# Changes to a minibinder against a Longispora Uma2 family endonuclease

The target is a Uma2 family endonuclease from Longispora, or possibly one domain of it.

Target sequence: MTTGWTDALAADARDAQTLRRILADPTNPEVYPDSIPHELVNGAIIVTPPAGPTHGSLLVLLGTHLRRQVPRDLWLGIDTWLYLDRQNHPAPDLMLCPRPDSEMKRPAEALLVLEILSPATADRDRGEKRAVYARHAIPSYLIVDPEPLTITELRLDGETYVERQSATAPGIFTTEAPCPLTINLGSLARELAAW

Starting minibinder sequence: MTKEQKIKLAKVLAKAYYIEQRELYGDDDYDNPGVTAIQFSPNDDGSNKVKVKVNPNGDGFDDFDDDDFDDDDENSEIYDVVFYPA

All structures and effects on binding described here were computed, and none was measured.

## Asn55→Thr + Val82→Ile

The first variant, Asn55→Thr + Val82→Ile, was predicted to bind better than the starting design. Position 55, in the binder's second strand, made no lasting contact with the target as either residue. Position 82 lay in the third strand, where its backbone hydrogen-bonded to the target's Ile45 and Val47 and its side chain rested against Ile46. Isoleucine kept this arrangement and, like valine, is a β-branched residue well suited to strands.

The unchanged contacts did not explain the gain, and this variant alone could not assign it to either change. Both were carried forward as the reference, the design against which subsequent changes were made and judged.

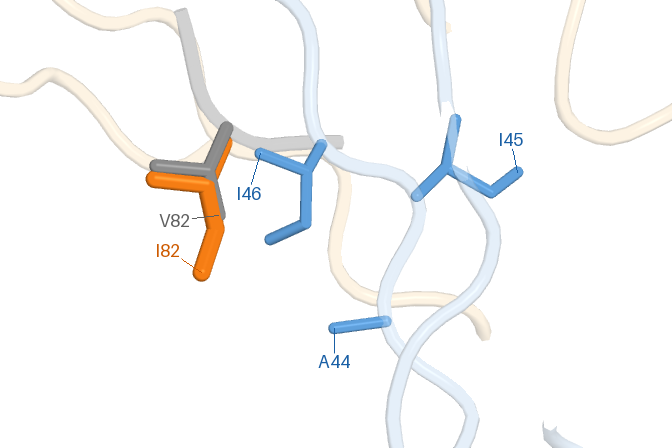
Val82→Ile is shown beside the target's Ala44, Ile45 and Ile46, with the old side chain in gray, the new one in orange and target residues in blue. The close-ups each come from a single predicted structure, whose polar contacts are dashed; some don't hold up in repeat predictions, and the text doesn't count them.

## Tyr84→Ile

Tyr84→Ile was predicted to strengthen binding. In the loop just beyond the binder's third strand, tyrosine had packed against the target's Ile46, Thr48 and Arg124 and made a backbone hydrogen bond to Val47. Isoleucine retained all of these and also packed against Val47, Pro49 and Ala120. A compact, branched side chain probably fitted this largely nonpolar patch more closely than a long, flat ring.

The binder also shifted on the target. Its Tyr17 gained contact with the target's Pro33 and a hydrogen bond to His89, its Val12 gained Ile22 and lost Pro29, and its Ala86 left Pro49. Some of the benefit may therefore have arisen away from position 84. This variant became the reference.

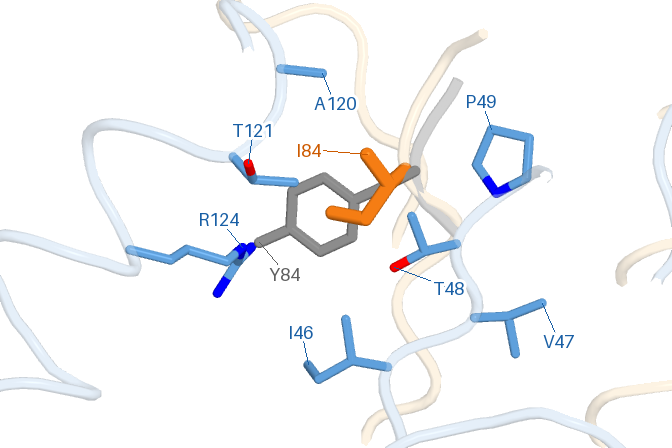
Tyr84→Ile is shown among the target's Ile46, Val47, Thr48, Pro49, Ala120 and Arg124, with the old binder laid onto the new pose.

## Ile82→Val

Restoring valine with Ile82→Val gave a poorer predicted binder. In the current reference, Ile82 reached the target's Arg124 as well as Ile46. Valine, shorter by one carbon, kept the backbone pairing and the Ile46 contact but lost Arg124. The binder's Ala86 returned to Pro49, while Val12 lost the target's Ile22 and Tyr17 lost Pro33 and its hydrogen bond to His89.

This reversal isolated position 82 and suggested that isoleucine's extra reach mattered, at least alongside Ile84. Ile82 was kept.

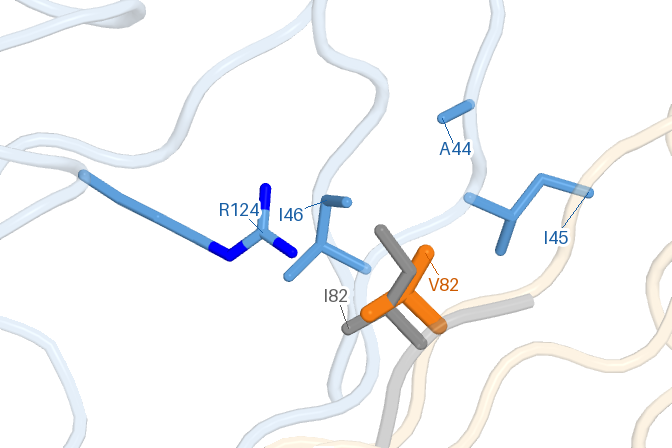
Ile82→Val is shown with the target's Ala44, Ile45, Ile46 and Arg124.

## Ala16→Tyr

The calculation disfavored Ala16→Tyr. Ala16, in the binder's first helix, sat against the target's Tyr32 and Pro33. Tyrosine touched only Pro33, and the pose moved. New contacts formed, including a salt bridge from the binder's Glu20 to the target's Arg106, but Val12 lost Ile22 and Tyr17 lost both Pro33 and its hydrogen bond to His89. The helix probably lay too close to the target here to accommodate a large ring, and alanine stayed.

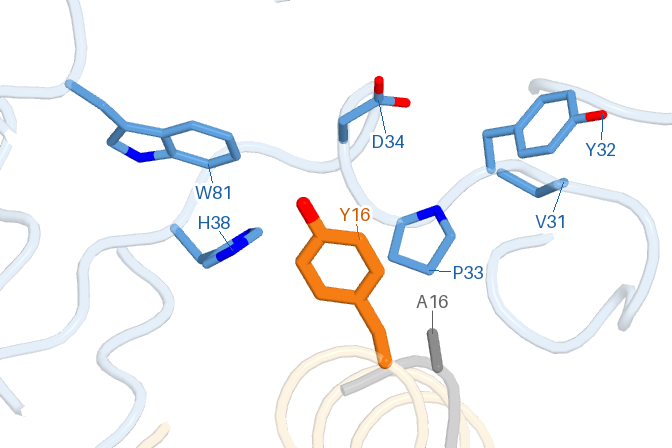
Ala16→Tyr is shown near the target's Val31, Tyr32, Pro33 and Asp34.

## Ile84→Glu

Ile84→Glu was predicted to weaken binding. Glutamate formed a salt bridge with the target's Arg124 and kept the backbone bond to Val47, but of isoleucine's broad packing only the Ile46 contact survived. The pose shifted, and the binder's Val12 and Tyr17 lost the same contacts as in the preceding variant. The nearby arginine evidently did not make this a good site for an acid, perhaps because an ion pair could not repay the loss of nonpolar packing. The reference was unchanged.

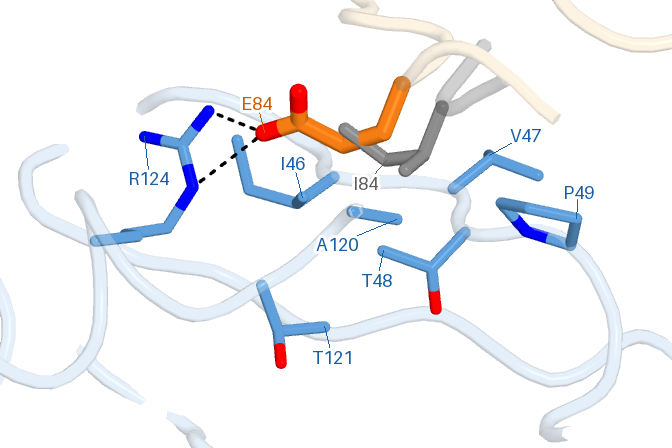
Ile84→Glu is shown with the target's Ile46, Val47, Thr48, Pro49, Ala120 and Arg124.

## Lys8→Glu

The charge reversal Lys8→Glu was predicted to impair binding. Lys8, early in the binder's first helix, had only grazed the target's Leu23. Glutamate made a salt bridge with the target's Arg20, and the binder's Gln5 gained contacts with Ala13 and Arg14. These apparent gains did not account for the outcome, and lysine was retained.

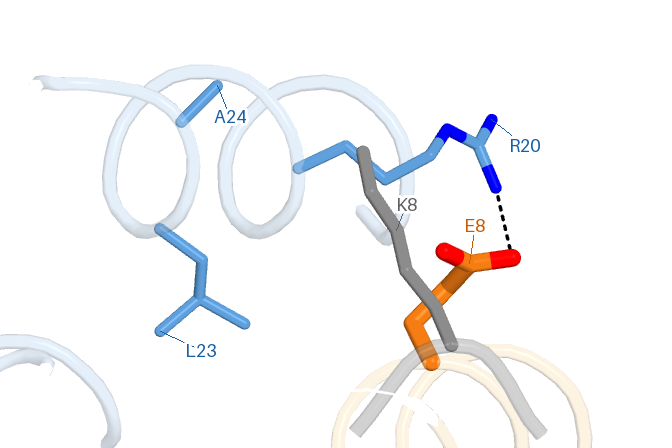
Lys8→Glu is shown near the target's Arg20, Leu23 and Ala24.

## Leu13→Tyr + Ile82→Tyr

The variant Leu13→Tyr + Ile82→Tyr was predicted to bind far worse. Leu13, in the binder's first helix, had packed against the target's Ile36 and Ile45. Tyrosine added His38, Val47 and a hydrogen bond to the backbone of Pro37. Tyr82 preserved the strand pairing and the Ile46 contact but touched Ala44 in place of Arg124. The binder moved, and its Ile84 also lost Arg124.

The larger rings may have pushed the binder out of a closer fit, although the loss could not be attributed to either one. Neither change was kept.

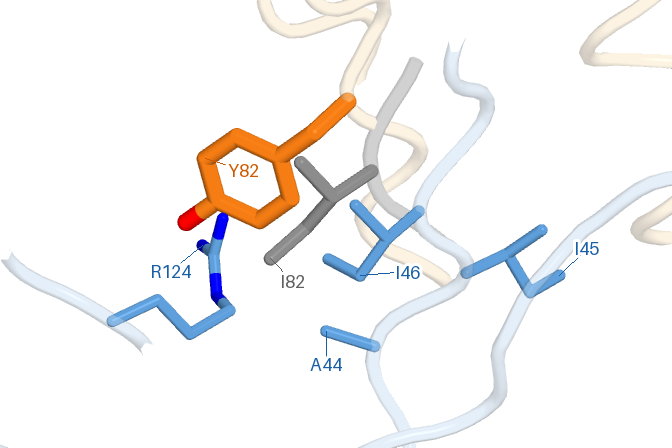
Ile82→Tyr is shown with the target's Ala44, Ile45, Ile46 and Arg124.

## Tyr17→Phe

Tyr17→Phe, which removed only a hydroxyl group, was strongly disfavored by the calculation. From the binder's first helix, Tyr17 had hydrogen-bonded to the target's His38 and His89 and packed against those residues, Pro33, Leu40 and Ile45. Phenylalanine held only Leu40 and Ile45, and the binder's Glu20 lost contact with Pro33.

Histidine side chains can donate or accept hydrogen bonds, as can a tyrosine hydroxyl. The hydroxyl probably both satisfied the histidines and held the ring in position for its wider packing. Tyrosine remained in the reference.

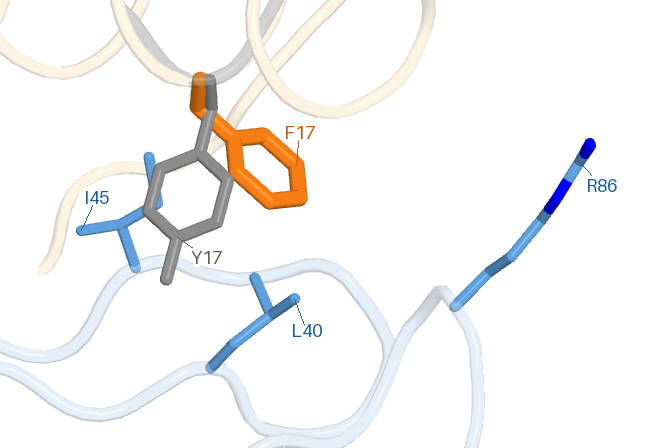
Tyr17→Phe is shown with the target's Leu40, Ile45 and Arg86, with the old binder laid onto the new pose.

## Tyr25→Asp

Tyr25→Asp was predicted to improve binding. Toward the end of the binder's first helix, tyrosine had leaned against Arg86 in a target loop. Aspartate formed a salt bridge with that arginine, and the neighboring binder residue Leu24 began packing against it, although Val12 lost the target's Ile22.

Unlike glutamate at position 84, this acid replaced little packing, and Leu24 supplied a nonpolar contact in the ring's place. That may explain why the exchange paid off here. The variant became the new reference.

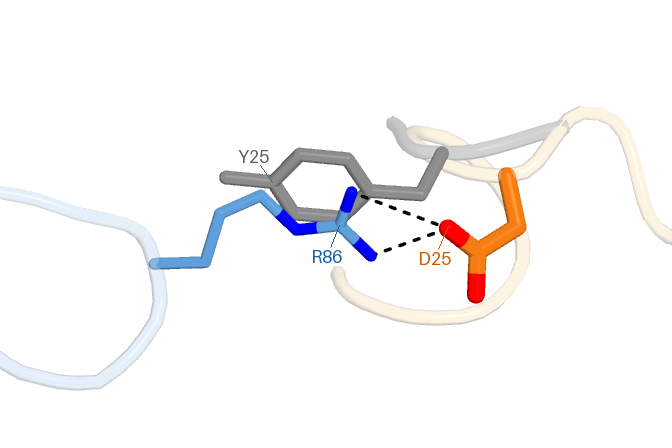
Tyr25→Asp is shown beside the target's Arg86, with the old binder laid onto the new pose.

## Ile84→Tyr

With Ile84→Tyr, the return of the original residue was predicted to weaken binding. Tyrosine kept the target's Ile46 and Arg124 and the backbone bond to Val47, but lost Thr48, Pro49 and Ala120. As the pose shifted, the binder's Ile82 lost Arg124 and Pro85 lost Ala120, while Ala86 regained Pro49. This supported the earlier inference that isoleucine fitted the patch better and helped seat its neighbors, so Ile84 stayed.

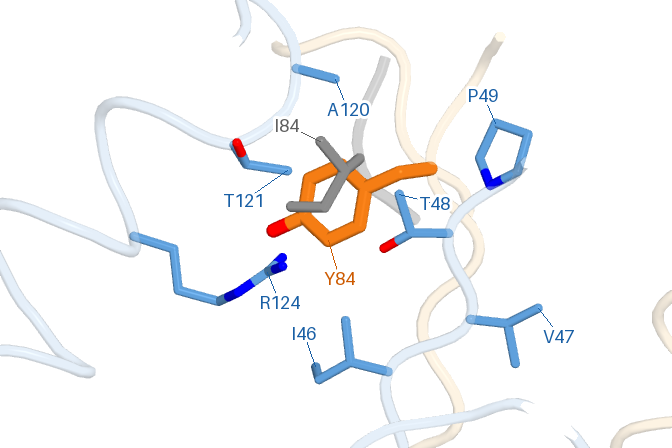
Ile84→Tyr is shown among the target's Ile46, Thr48, Pro49, Ala120 and Arg124.

## Lys15→Arg

Lys15→Arg left predicted binding about the same. Lysine at this position in the first helix had no persistent target contact, and arginine merely brushed the target's Thr27. The change preserved the charge at a peripheral site and was not carried forward.

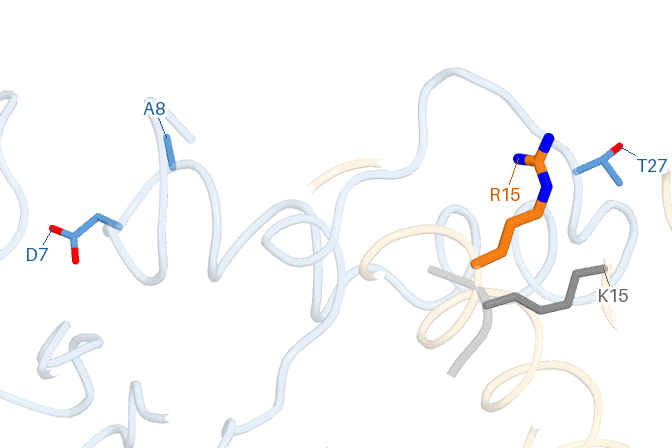
Lys15→Arg is shown near the target's Asp7, Ala8 and Thr27.

## Glu20→Lys

The calculation neither clearly favored nor disfavored Glu20→Lys. Both side chains, projecting from the first helix, made only marginal contact with the target's Pro33. The pose shifted and the binder's Asp45 gained a salt bridge to the target's Arg124, with no evident net benefit. Charge at position 20 seemed to matter little, and the reference kept glutamate.

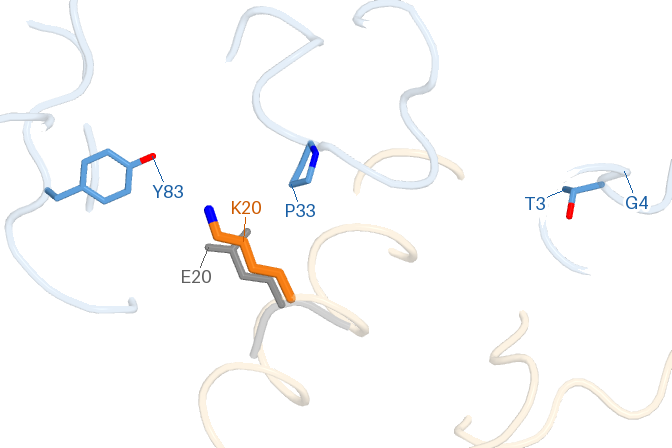
Glu20→Lys is shown near the target's Thr3, Gly4, Pro33 and Tyr83.

## Leu13→Thr

Leu13→Thr produced a much poorer predicted binder. In this reference, leucine packed against the target's Ile36, His38 and Ile45, whereas the shorter, more polar threonine reached only Ile45. The binder shifted, and its Tyr17 lost the packing against His38 and the hydrogen bonds to His38 and His89, bonding instead to the backbone of the target's Arg86.

Leu13 lay one helical turn from Tyr17, so it probably both filled a hydrophobic space and helped position the tyrosine. Leucine was retained.

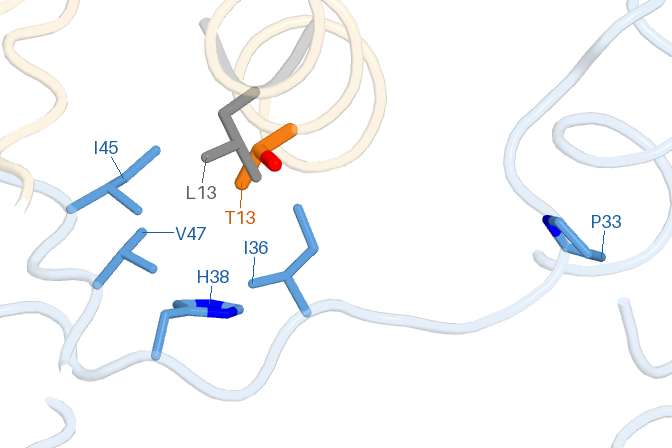
Leu13→Thr is shown with the target's Pro33, Ile36, His38, Ile45 and Val47.

## Tyr17→Phe, revisited

Made in the reference that now carried Asp25, Tyr17→Phe was again predicted to bind worse, though the drop was less severe than before. Phenylalanine kept the target's Leu40 and Ile45 but lost all packing and hydrogen bonding with His38 and His89, and the pose moved. The same loss in two backgrounds strengthened the case for the hydroxyl, and Tyr17 stayed.

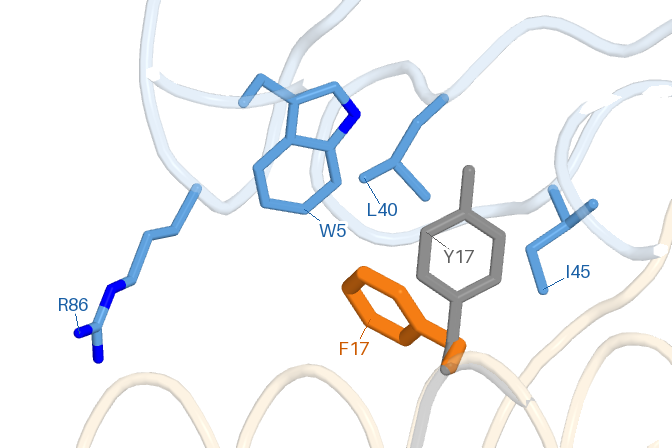
Tyr17→Phe is shown with the target's Trp5, Leu40, Ile45 and Arg86, with the old binder laid onto the new pose.

## Phe83→Leu

Phe83→Leu was predicted to impair binding severely. Both residues packed against the target's Val47 from the binder's third strand. The pose shifted, with the binder's Pro85 losing the target's Ala120, while Asp80 gained Ala44 and Ala86 gained Pro49. These small differences did not explain so large an effect. The aromatic ring may have covered Val47 more fully or supported the binder's own fold. The change was not adopted.

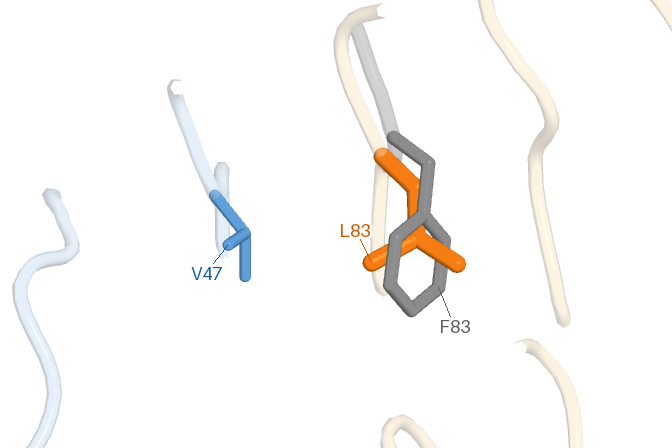
Phe83→Leu is shown beside the target's Val47, with the old binder laid onto the new pose.

## The final design and what the target favors

The best design was the reference established by Tyr25→Asp, which differed from the start by Tyr25→Asp + Asn55→Thr + Val82→Ile + Tyr84→Ile. It was predicted to bind far better than the starting design, and its interface was modelled with confidence.

Final sequence: MTKEQKIKLAKVLAKAYYIEQRELDGDDDYDNPGVTAIQFSPNDDGSNKVKVKVTPNGDGFDDFDDDDFDDDDENSEIYDVIFIPA

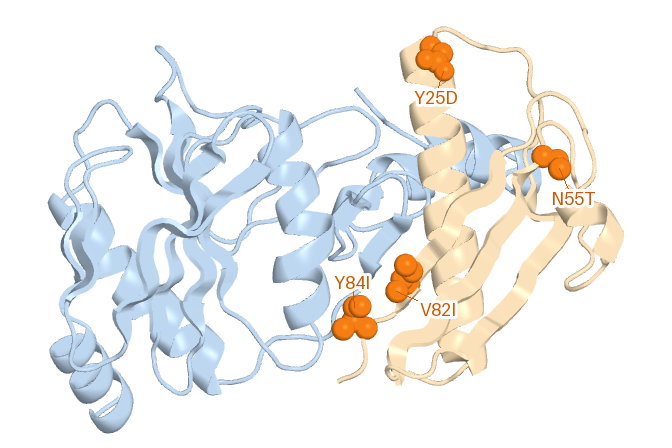
The whole final complex is shown with the target in pale blue, the binder in pale orange and the side chains that differ from the start as orange spheres.

The predictions favored a binder that paired its backbone with the target's Ile45–Val47 strand, here through Asp80, Ile82 and Ile84, and covered that strand with hydrophobic side chains. Isoleucine was preferred at binder position 82, reaching Ile46 and Arg124, and at position 84, extending across Thr48, Pro49 and Ala120. Phenylalanine was preferred to leucine at position 83, against Val47. The value of Thr55 was never isolated.

Along the binder's helix, the calculation favored leucine at position 13 against the target's Ile36, His38 and Ile45, a small residue at 16 against Pro33, tyrosine at 17 to hydrogen-bond with His38 and His89, and aspartate at 25 opposite Arg86. Positions 15 and 20 tolerated the substitutions tried.

The predictions argued against removing the Tyr17 hydroxyl, shrinking residues 13, 82 or 83, and placing tyrosine at 16, at 84, or at 13 and 82 together. They also disfavored glutamate at 8 and 84, although each formed a salt bridge. An added ion pair was not enough by itself, and the favored one, at Asp25, came with the hydrophobic center of the interface and the Tyr17 hydrogen bonds intact.